Engineer: The target is large ribosomal subunit protein eL18, possibly just one domain of it.

Its sequence is: MRKTGPTNPVLRAEIRELRKQKAKIWKRIAKDLQKSTRNRRAVNLSRVNRHAKAGETIVVPGKVLSAGTLDKKITIAAWQFSKAAEEKIKAAGGKAITLKQLLEKNPKGTKVRLIG

The starting minibinder, 94 residues long, is: HFSDRDLILMILELIDVYGDDPRMIMKQVVEDLAYDQGLKEGFETLFRVVKNQASDEDFERIVRIFVQIYRDMADELPEDLKEELKKFVEEAAQ

Predicted structure:
């Protein structure tokens, strides 16, 4: 049987919810999450810090990893975070939130930037 | 610039994401290290830190993935990086 996309039922349900949204950003995030585990994005905090500005809301369609310095207050939404990444985000005054939480707070996806 | 702890966690966290996919792990390590430094110097530092500071358990995990990287893709790597990887793998086999 040919598998299409991820097998994790929680992730599959989240992808379905995102695909239902009208705003293009949610559909783009769903498309990126639909990739197999081998192609799913893993983004270190060094990359987030390099590209993001303080006060921004960033979306990573995948997992946020801990390597590097985060010296900016940033809200980051992602599928998953490593424990060390969550700790660094909080220590910098930012927030690590789920994609579901971001969708609930900002369904139109305005002023949200995708990194990944 | 990565701290010594960052270098060890970089590899371990990538193993957690990509499992035993040496090509994806190597691709991500190269992308992360190339930003601020030459690849040779970055891998020299990474390998030294892993050898000197990783726990025995973490060292074994990291060595295993770099052995796989060497076996699967050494001929695809720049010569100076291939030599650094070869040294690390050979020393770890002792």
């Amino acid at each position: 049987m040919r598998k299409t996309g991820p097998t994790n039922p929680v992730l599959r349900a989240e992808i379905r919810e995102l695909r239902k949204q009208k705003a293009k950003i949610w559909k783009r995030i769903a498309k990126d999450l639909q990739k197999s585990t081998r192609n799913r994005r893993a983004v270190n905090l060094s990359r987030v810090n390099r590209h993001a500005k303080a006060g921004e809301t960033i979306v990573v369609p995948g997992k946020v990893l801990s390597a590097g310095t985060l010296d900016k207050k940033i809200t980051i939404a992602a599928w998953q975070f490593s424990k060390a990444a969550e700790e660094k985000i909080k220590a910098a005054g930012g927030k690590a939130i789920t994609l579901k939480q971001l969708l609930e707070k900002n369904p139109k996806g305005t002023k949200v930037r995708l990194i990944g | 610039h990565f701290s010594d702890r960052d270098l060890i966690l970089m590899i371990l966290e990538l193993i957690d994401v990509y499992g035993d996919d040496p090509r994806m792990i190597m691709k991500q390590v190269v992308e992360d290290l190339a930003y601020d430094q030459g690849l040779k110097e970055g891998f020299e530092t990474l390998f030294r830190v892993v050898k000197n500071q990783a726990s025995d358990e973490d060292f074994e995990r990291i060595v295993r993935i770099f052995v796989q990287i060497y076996r699967d893709m050494a001929d695809e790597l720049p010569e100076d990086l291939k030599e650094e990887l070869k040294k690390f793998v050979e020393e770890a086999a002792q």

What is the site like?

Analyst: It combines basic target residues, including R38, R47, R50 and K88, with nonpolar A42, L65 and A67, several serines and exposed backbone. All structures and outcomes here are computed, and none has been measured in an experiment. Each design is compared with the best so far, the template, from which it is made.

Engineer: Binder M24 grazes target R38, and binder D36 has no stable partner. Which way does affinity move with M24A and D36E, both in helix 2?

Analyst: Upward, by prediction, and this becomes the template. A24 still grazes R38, while E36 hydrogen-bonds to target S46 and forms a salt bridge with target R50. Glutamate's extra reach probably helps, though neither change is isolated.

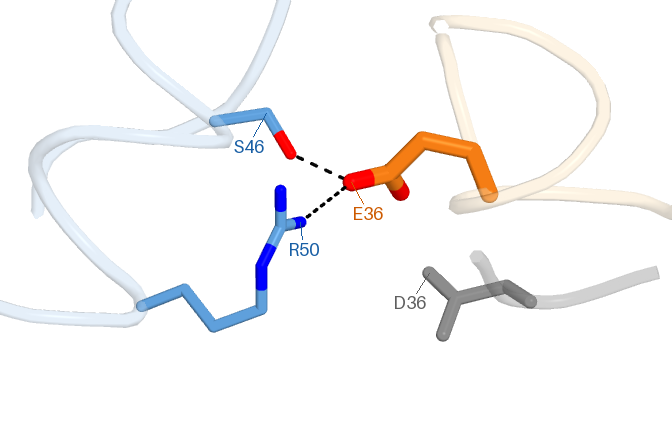
D36E beside target S46 and R50, with the old side chain gray, the new one orange and target residues blue. Dashes in these pictures mark polar contacts in a single prediction; the text follows the consensus of the predictions, so the two can differ.

Engineer: Binder Q28 in helix 2 hydrogen-bonds to target A42's backbone, while T45 in helix 3 makes no lasting contact. Do Q28I and T45E reduce affinity?

Analyst: No, they raise predicted affinity, and both carry forward. I28 rests against A42, and E45 finds no steady partner. Binder E36 gains packing against target S46 but loses its salt bridge. Nonpolar contact may suit A42, although T45E could also contribute.

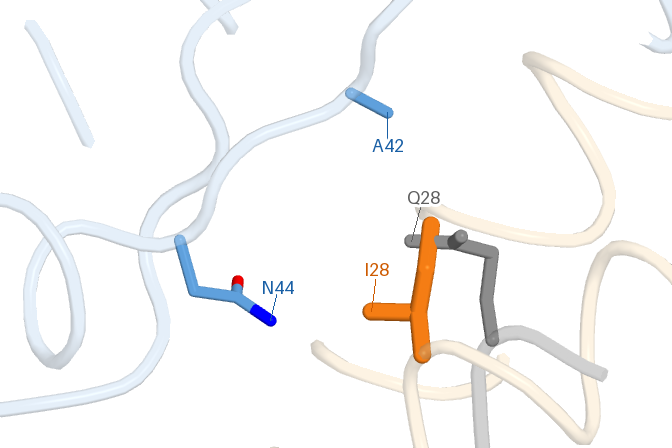
Q28I with target A42 and N44.

Engineer: In helix 2, D32 hydrogen-bonds to target N44 and pairs with target R47, while Y35 lies against target R50. Is D32Y with Y35Q a gain-of-binding design?

Analyst: No, it loses a great deal of predicted binding. Y32 contacts target S46, A67 and G68, and Q35 hydrogen-bonds to R50, but binder F2, I28 and E36 each lose an interaction. The new contacts apparently cannot make up for these losses and the missing salt bridge.

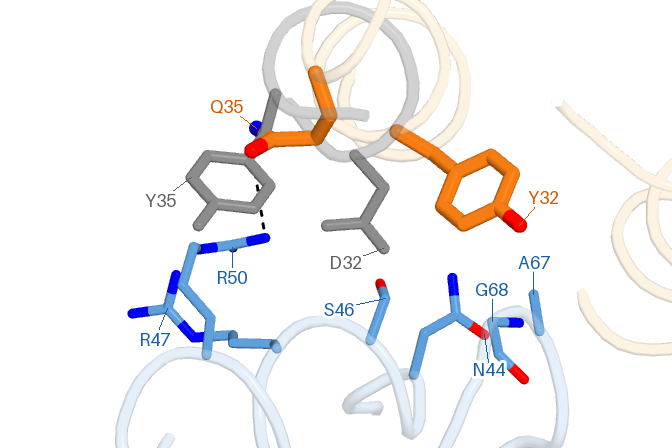
D32Y and Y35Q among target N44, S46, R47, R50, A67 and G68.

Engineer: In helix 1, E13 hydrogen-bonds to target S66 and S82, and both E13 and L14 touch target L65. Good or bad for binding: E13I with L14N?

Analyst: Very bad, in the prediction. The binder has no reliable placement, so new contacts cannot be read. Isoleucine's side chain cannot hydrogen-bond, and asparagine is a poor partner for leucine, so either change could be responsible.

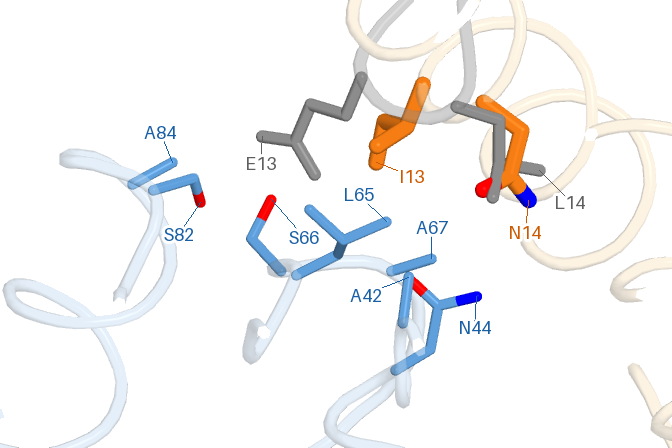
E13I and L14N near target L65, S66 and S82.

Engineer: D6, in helix 1, touches target A67, bonds to target G68's backbone and pairs with target K88. How would D6Y, plus E13Y at the serine-binding position, alter engagement?

Analyst: They sharply weaken modelled engagement, leaving no dependable pose. The tyrosines remove negative charge and may be too bulky for these polar contacts.

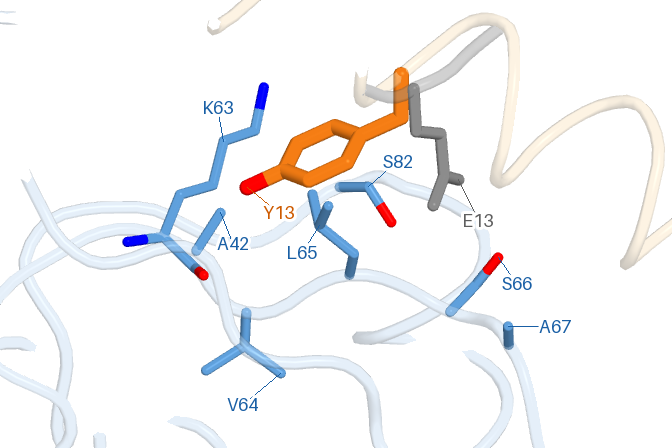
E13Y overlaid on the template's pose, near target L65, S66 and S82.

Engineer: Binder F2, in a loop, lies against target S46, A67 and G68. Does F2L, with E13T at the serine contact, make a weaker binder?

Analyst: Yes, a far weaker one is predicted, with its position uncertain. Threonine may be too short to span the serines, and leucine offers less surface than phenylalanine.

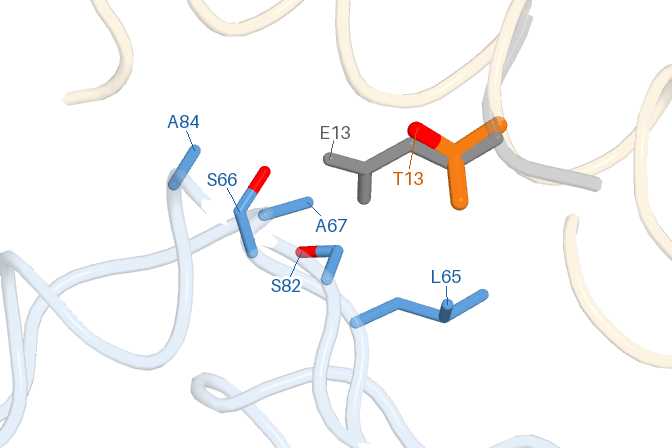
E13T laid onto the template's pose, beside target S66 and S82.

Engineer: Binder loop residue D21 now only brushes target R38, while E31 in helix 2 forms a salt bridge with target R47. Where does affinity go with D21A and E31A?

Analyst: Steeply downward, as computed, and no clear pose emerges. Removing acids probably spoils the charge match with this arginine-rich surface.

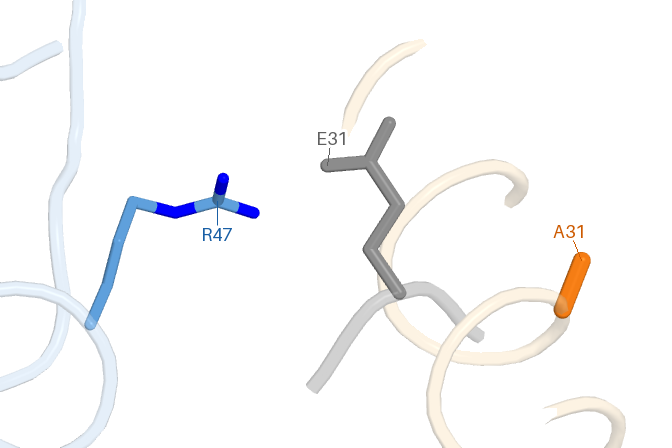
E31A superimposed on the template's pose, with target R47.

Engineer: Binder F2 covers target S46, A67 and G68, and binder I28 meets target A42. Do F2G and I28L lower affinity?

Analyst: Yes, predicted affinity falls greatly, and the arrangement is unresolved. Glycine removes the ring and loosens the backbone, a plausible cause, though leucine's different branching may matter too.

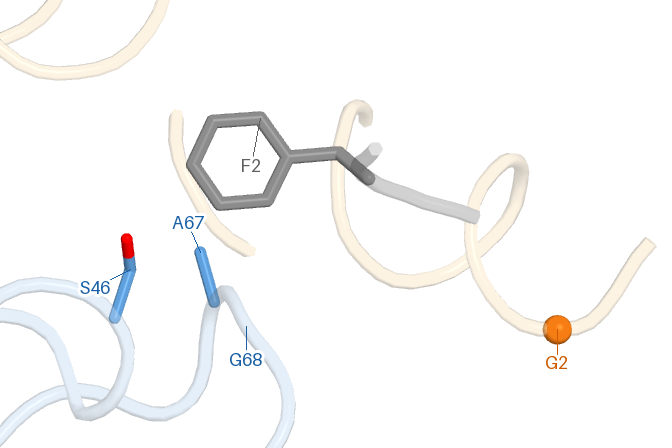
F2G on the template's pose, with target S46, A67 and G68.

Engineer: Binder D6 pairs with target K88, and binder E13 bonds to the target serines. Does D6Y with E13Q count as a gain of binding?

Analyst: No, a large loss is predicted, without a trustworthy pose. Glutamine keeps glutamate's size but not its charge. That might matter, but D6Y alone could explain the result.

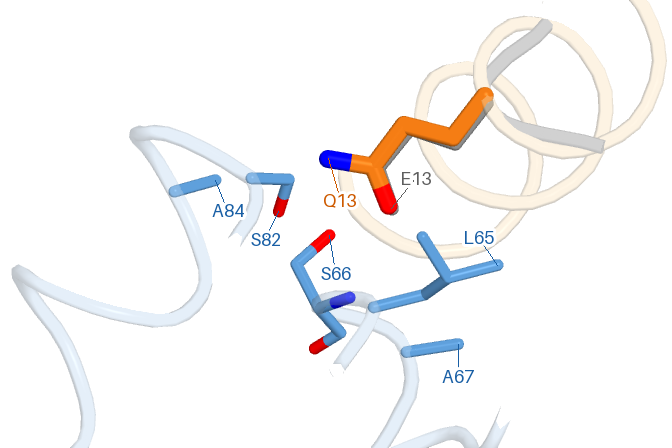
E13Q placed on the template's pose, near target L65, S66 and S82.

Engineer: Binder E36 touches and hydrogen-bonds to target S46, while binder D6 holds target G68 and K88. Is D6Y with E36T good or bad for binding?

Analyst: Bad, by a wide predicted margin, with no settled placement even though binder E13 is intact. Tyrosine cannot keep the salt bridge, and threonine may fall short of S46.

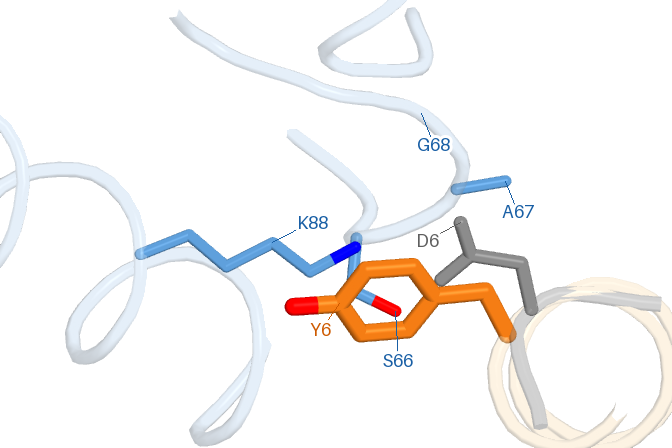
D6Y overlaid on the template's pose, beside target A67, G68 and K88.

Engineer: What do D6W and I28Y do to engagement, replacing the aspartate at target K88 and the isoleucine against target A42?

Analyst: Computed engagement weakens greatly, and the binder's position is unclear. Large rings may crowd places where smaller side chains sit close to the target's backbone.

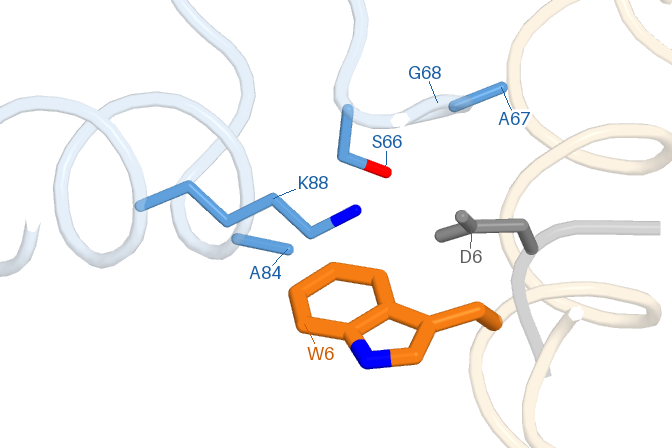
D6W with target A67, G68 and K88.

Engineer: D6E lengthens the acid facing target G68 and K88, and E13A trims the one facing target S66 and S82. Is this a weaker binder?

Analyst: Yes, much weaker by prediction, with no credible pose. Alanine cannot bond to the serines through its side chain, which may be explanation enough. Whether D6E alone is tolerated remains open.

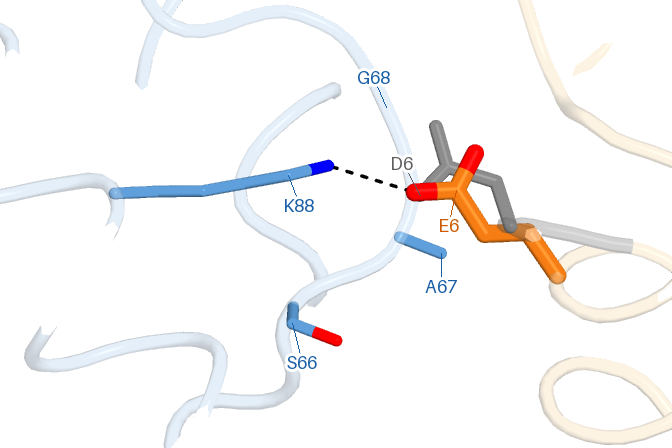
D6E near target S66, A67, G68 and K88.

Engineer: Which direction does affinity take with F2W and E13T, changing the ring against target A67 and the glutamate at the serines?

Analyst: Far downward, as modelled, and placement is again uncertain. Both designs containing E13T fare badly, which casts suspicion on it, but both also replace binder F2.

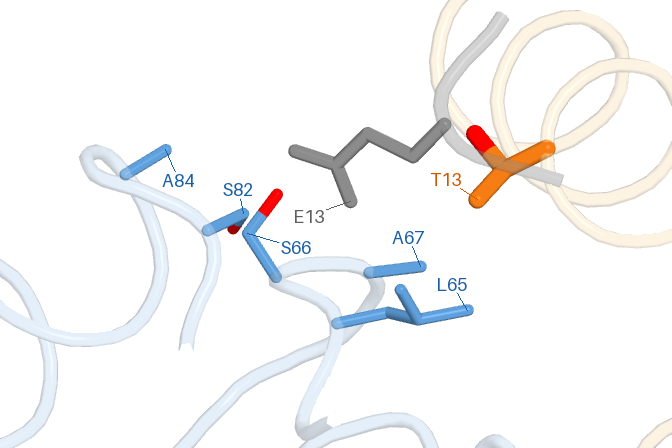
E13T with target L65, S66 and S82.

Engineer: In helix 1, L9 skims target S66 and A84, and V17 now leans on target K63. Do L9F and V17I reduce affinity?

Analyst: Yes, they greatly reduce predicted affinity. F9 meets target A84, I17 touches target K63 and L65, and binder D21 settles against target R38, while binder I28 loses target A42. These contacts do not explain so large a drop.

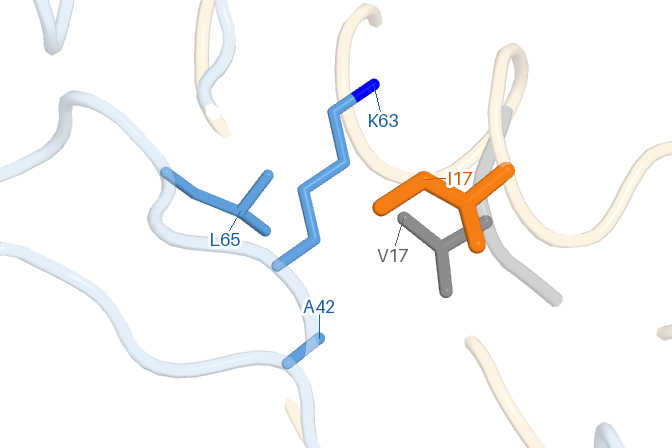
V17I beside target A42, K63 and L65.

Engineer: Also in helix 1, M10 touches target A67, and V17 has its contact with target K63. Should M10L with V17W be considered a gain-of-binding design?

Analyst: Yes, it gains predicted binding and becomes the template. L10 keeps the A67 contact. W17 spreads across target R40, A42, G62, K63 and W79 and hydrogen-bonds to R40's backbone, while binder D21 rests on target R38. Tryptophan's broad ring and NH donor probably suit this patch, though M10L may share the credit.

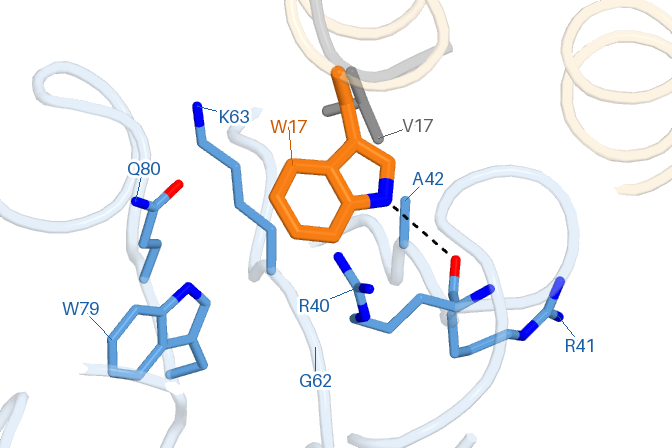
V17W among target R40, A42, G62, K63 and W79.

Engineer: Y18 in helix 1 lies against target T37, R38 and A42 and bonds to the backbone of target R40 and A42. Binder L9 only skims target S66 and A84. Good or bad: L9E with Y18N?

Analyst: Very bad for predicted binding. E9 hardly reaches S66, and N18 only bonds to T37's backbone. Binder E13 gains packing against S66, but binder W17 loses its backbone bond and its A42 contact. This suggests that tyrosine both grips the target and supports the neighboring tryptophan.

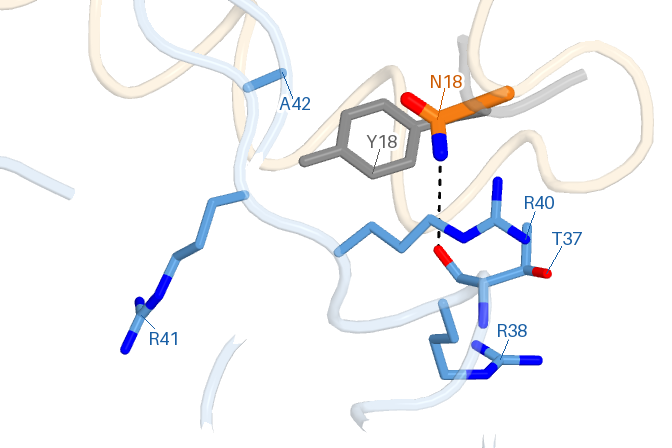
Y18N with target T37, R38, R40 and A42.

Engineer: How would L9F and Y35W affect engagement, given binder L9's light touch on target S66 and A84, and binder Y35's contact with target R50?

Analyst: They leave predicted engagement about the same, so the template stays. F9 meets A84 and W35 keeps R50, while binder I28 loses target A42. Either ring seems able to lie against the arginine. L9F is tolerated here, hinting that V17I drives the earlier drop, although the templates differ.

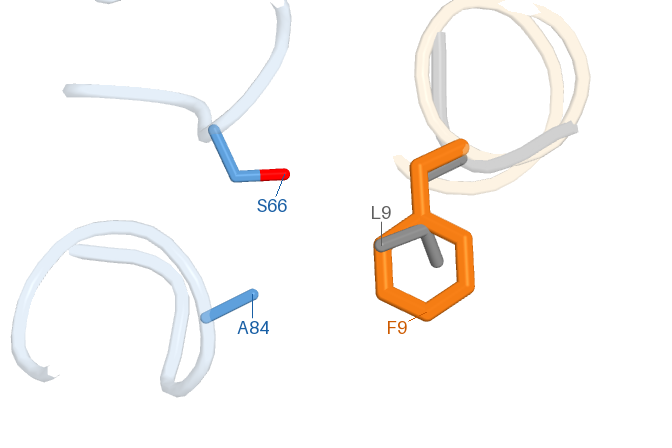
L9F beside target S66 and A84.

Engineer: Binder E13 still bonds to the target serines, and binder D21 rests on target R38. Do E13K and D21E make the binder weaker?

Analyst: Yes, far weaker in the prediction, with no reliable pose. Lysine cannot accept hydrogen bonds as glutamate does, and it brings positive charge toward a basic target. That is a likely cause, though D21E is not separated from it.

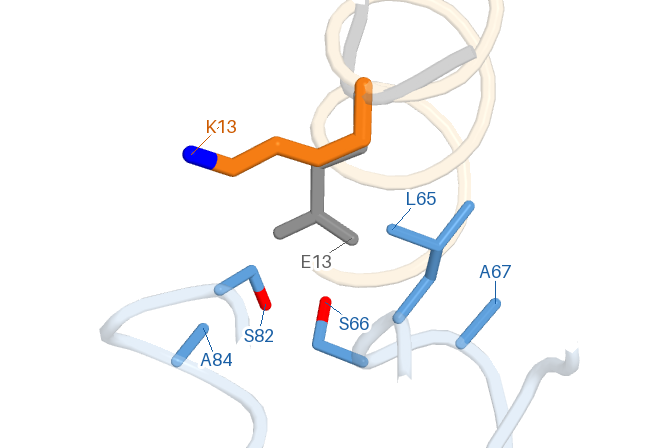
E13K laid onto the template's pose, near target L65, S66 and S82.

Engineer: Binder L14 sits against target L65, and binder E36 bonds to target S46. Which way does affinity move with L14Q and E36L?

Analyst: Sharply downward, by prediction, leaving the pose undetermined. A nonpolar contact turns polar and a hydrogen-bonding one turns nonpolar, so both may be mismatched.

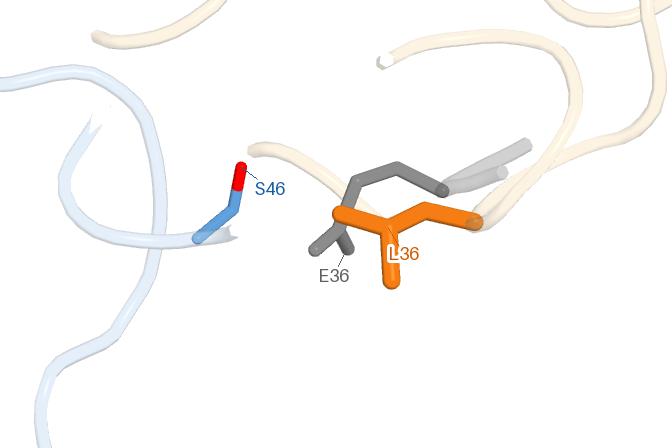
E36L with target S46.

Engineer: Which design is best overall?

Analyst: The one carrying M10L, V17W, M24A, Q28I, D36E and T45E. It is predicted to bind far better than the start, with a confidently modelled interface.

Its sequence is: HFSDRDLILLILELIDWYGDDPRAIMKIVVEDLAYEQGLKEGFEELFRVVKNQASDEDFERIVRIFVQIYRDMADELPEDLKEELKKFVEEAAQ

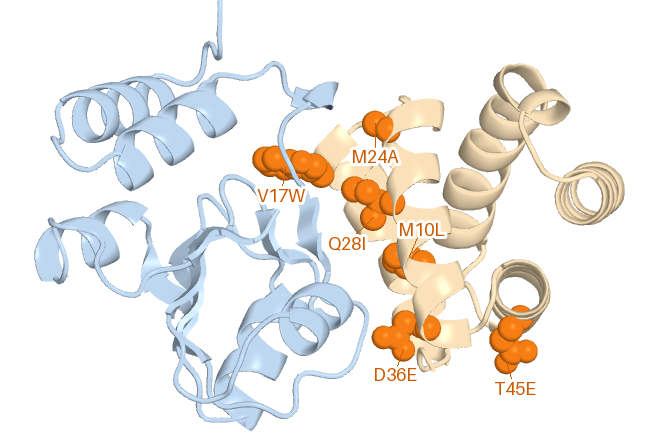
The whole final complex, with the target pale blue, the binder pale orange and side chains that differ from the start as orange spheres.

Engineer: What does this target want from a binder?

Analyst: The predictions favor acids at its polar and basic spots: binder D6 at target G68 and K88, E13 at target S66 and S82, E31 and D32 at target R47, and E36 at target S46. They favor aromatic W17 and Y18 on the binder, which combine packing with backbone hydrogen bonds around target R40, and a ring at binder position 35 against target R50. Nonpolar side chains complete the face, with F2 and L10 at target A67, L14 at target L65 and I28 at target A42.

Because the changes come in pairs, rules for single positions are inferences. Still, the predictions argue against replacing binder E13, putting bulky rings at positions 6 or 32, stripping interface acids, shrinking F2 or Y18, or making L14 polar. They favor adding packing while keeping the acidic anchors in place.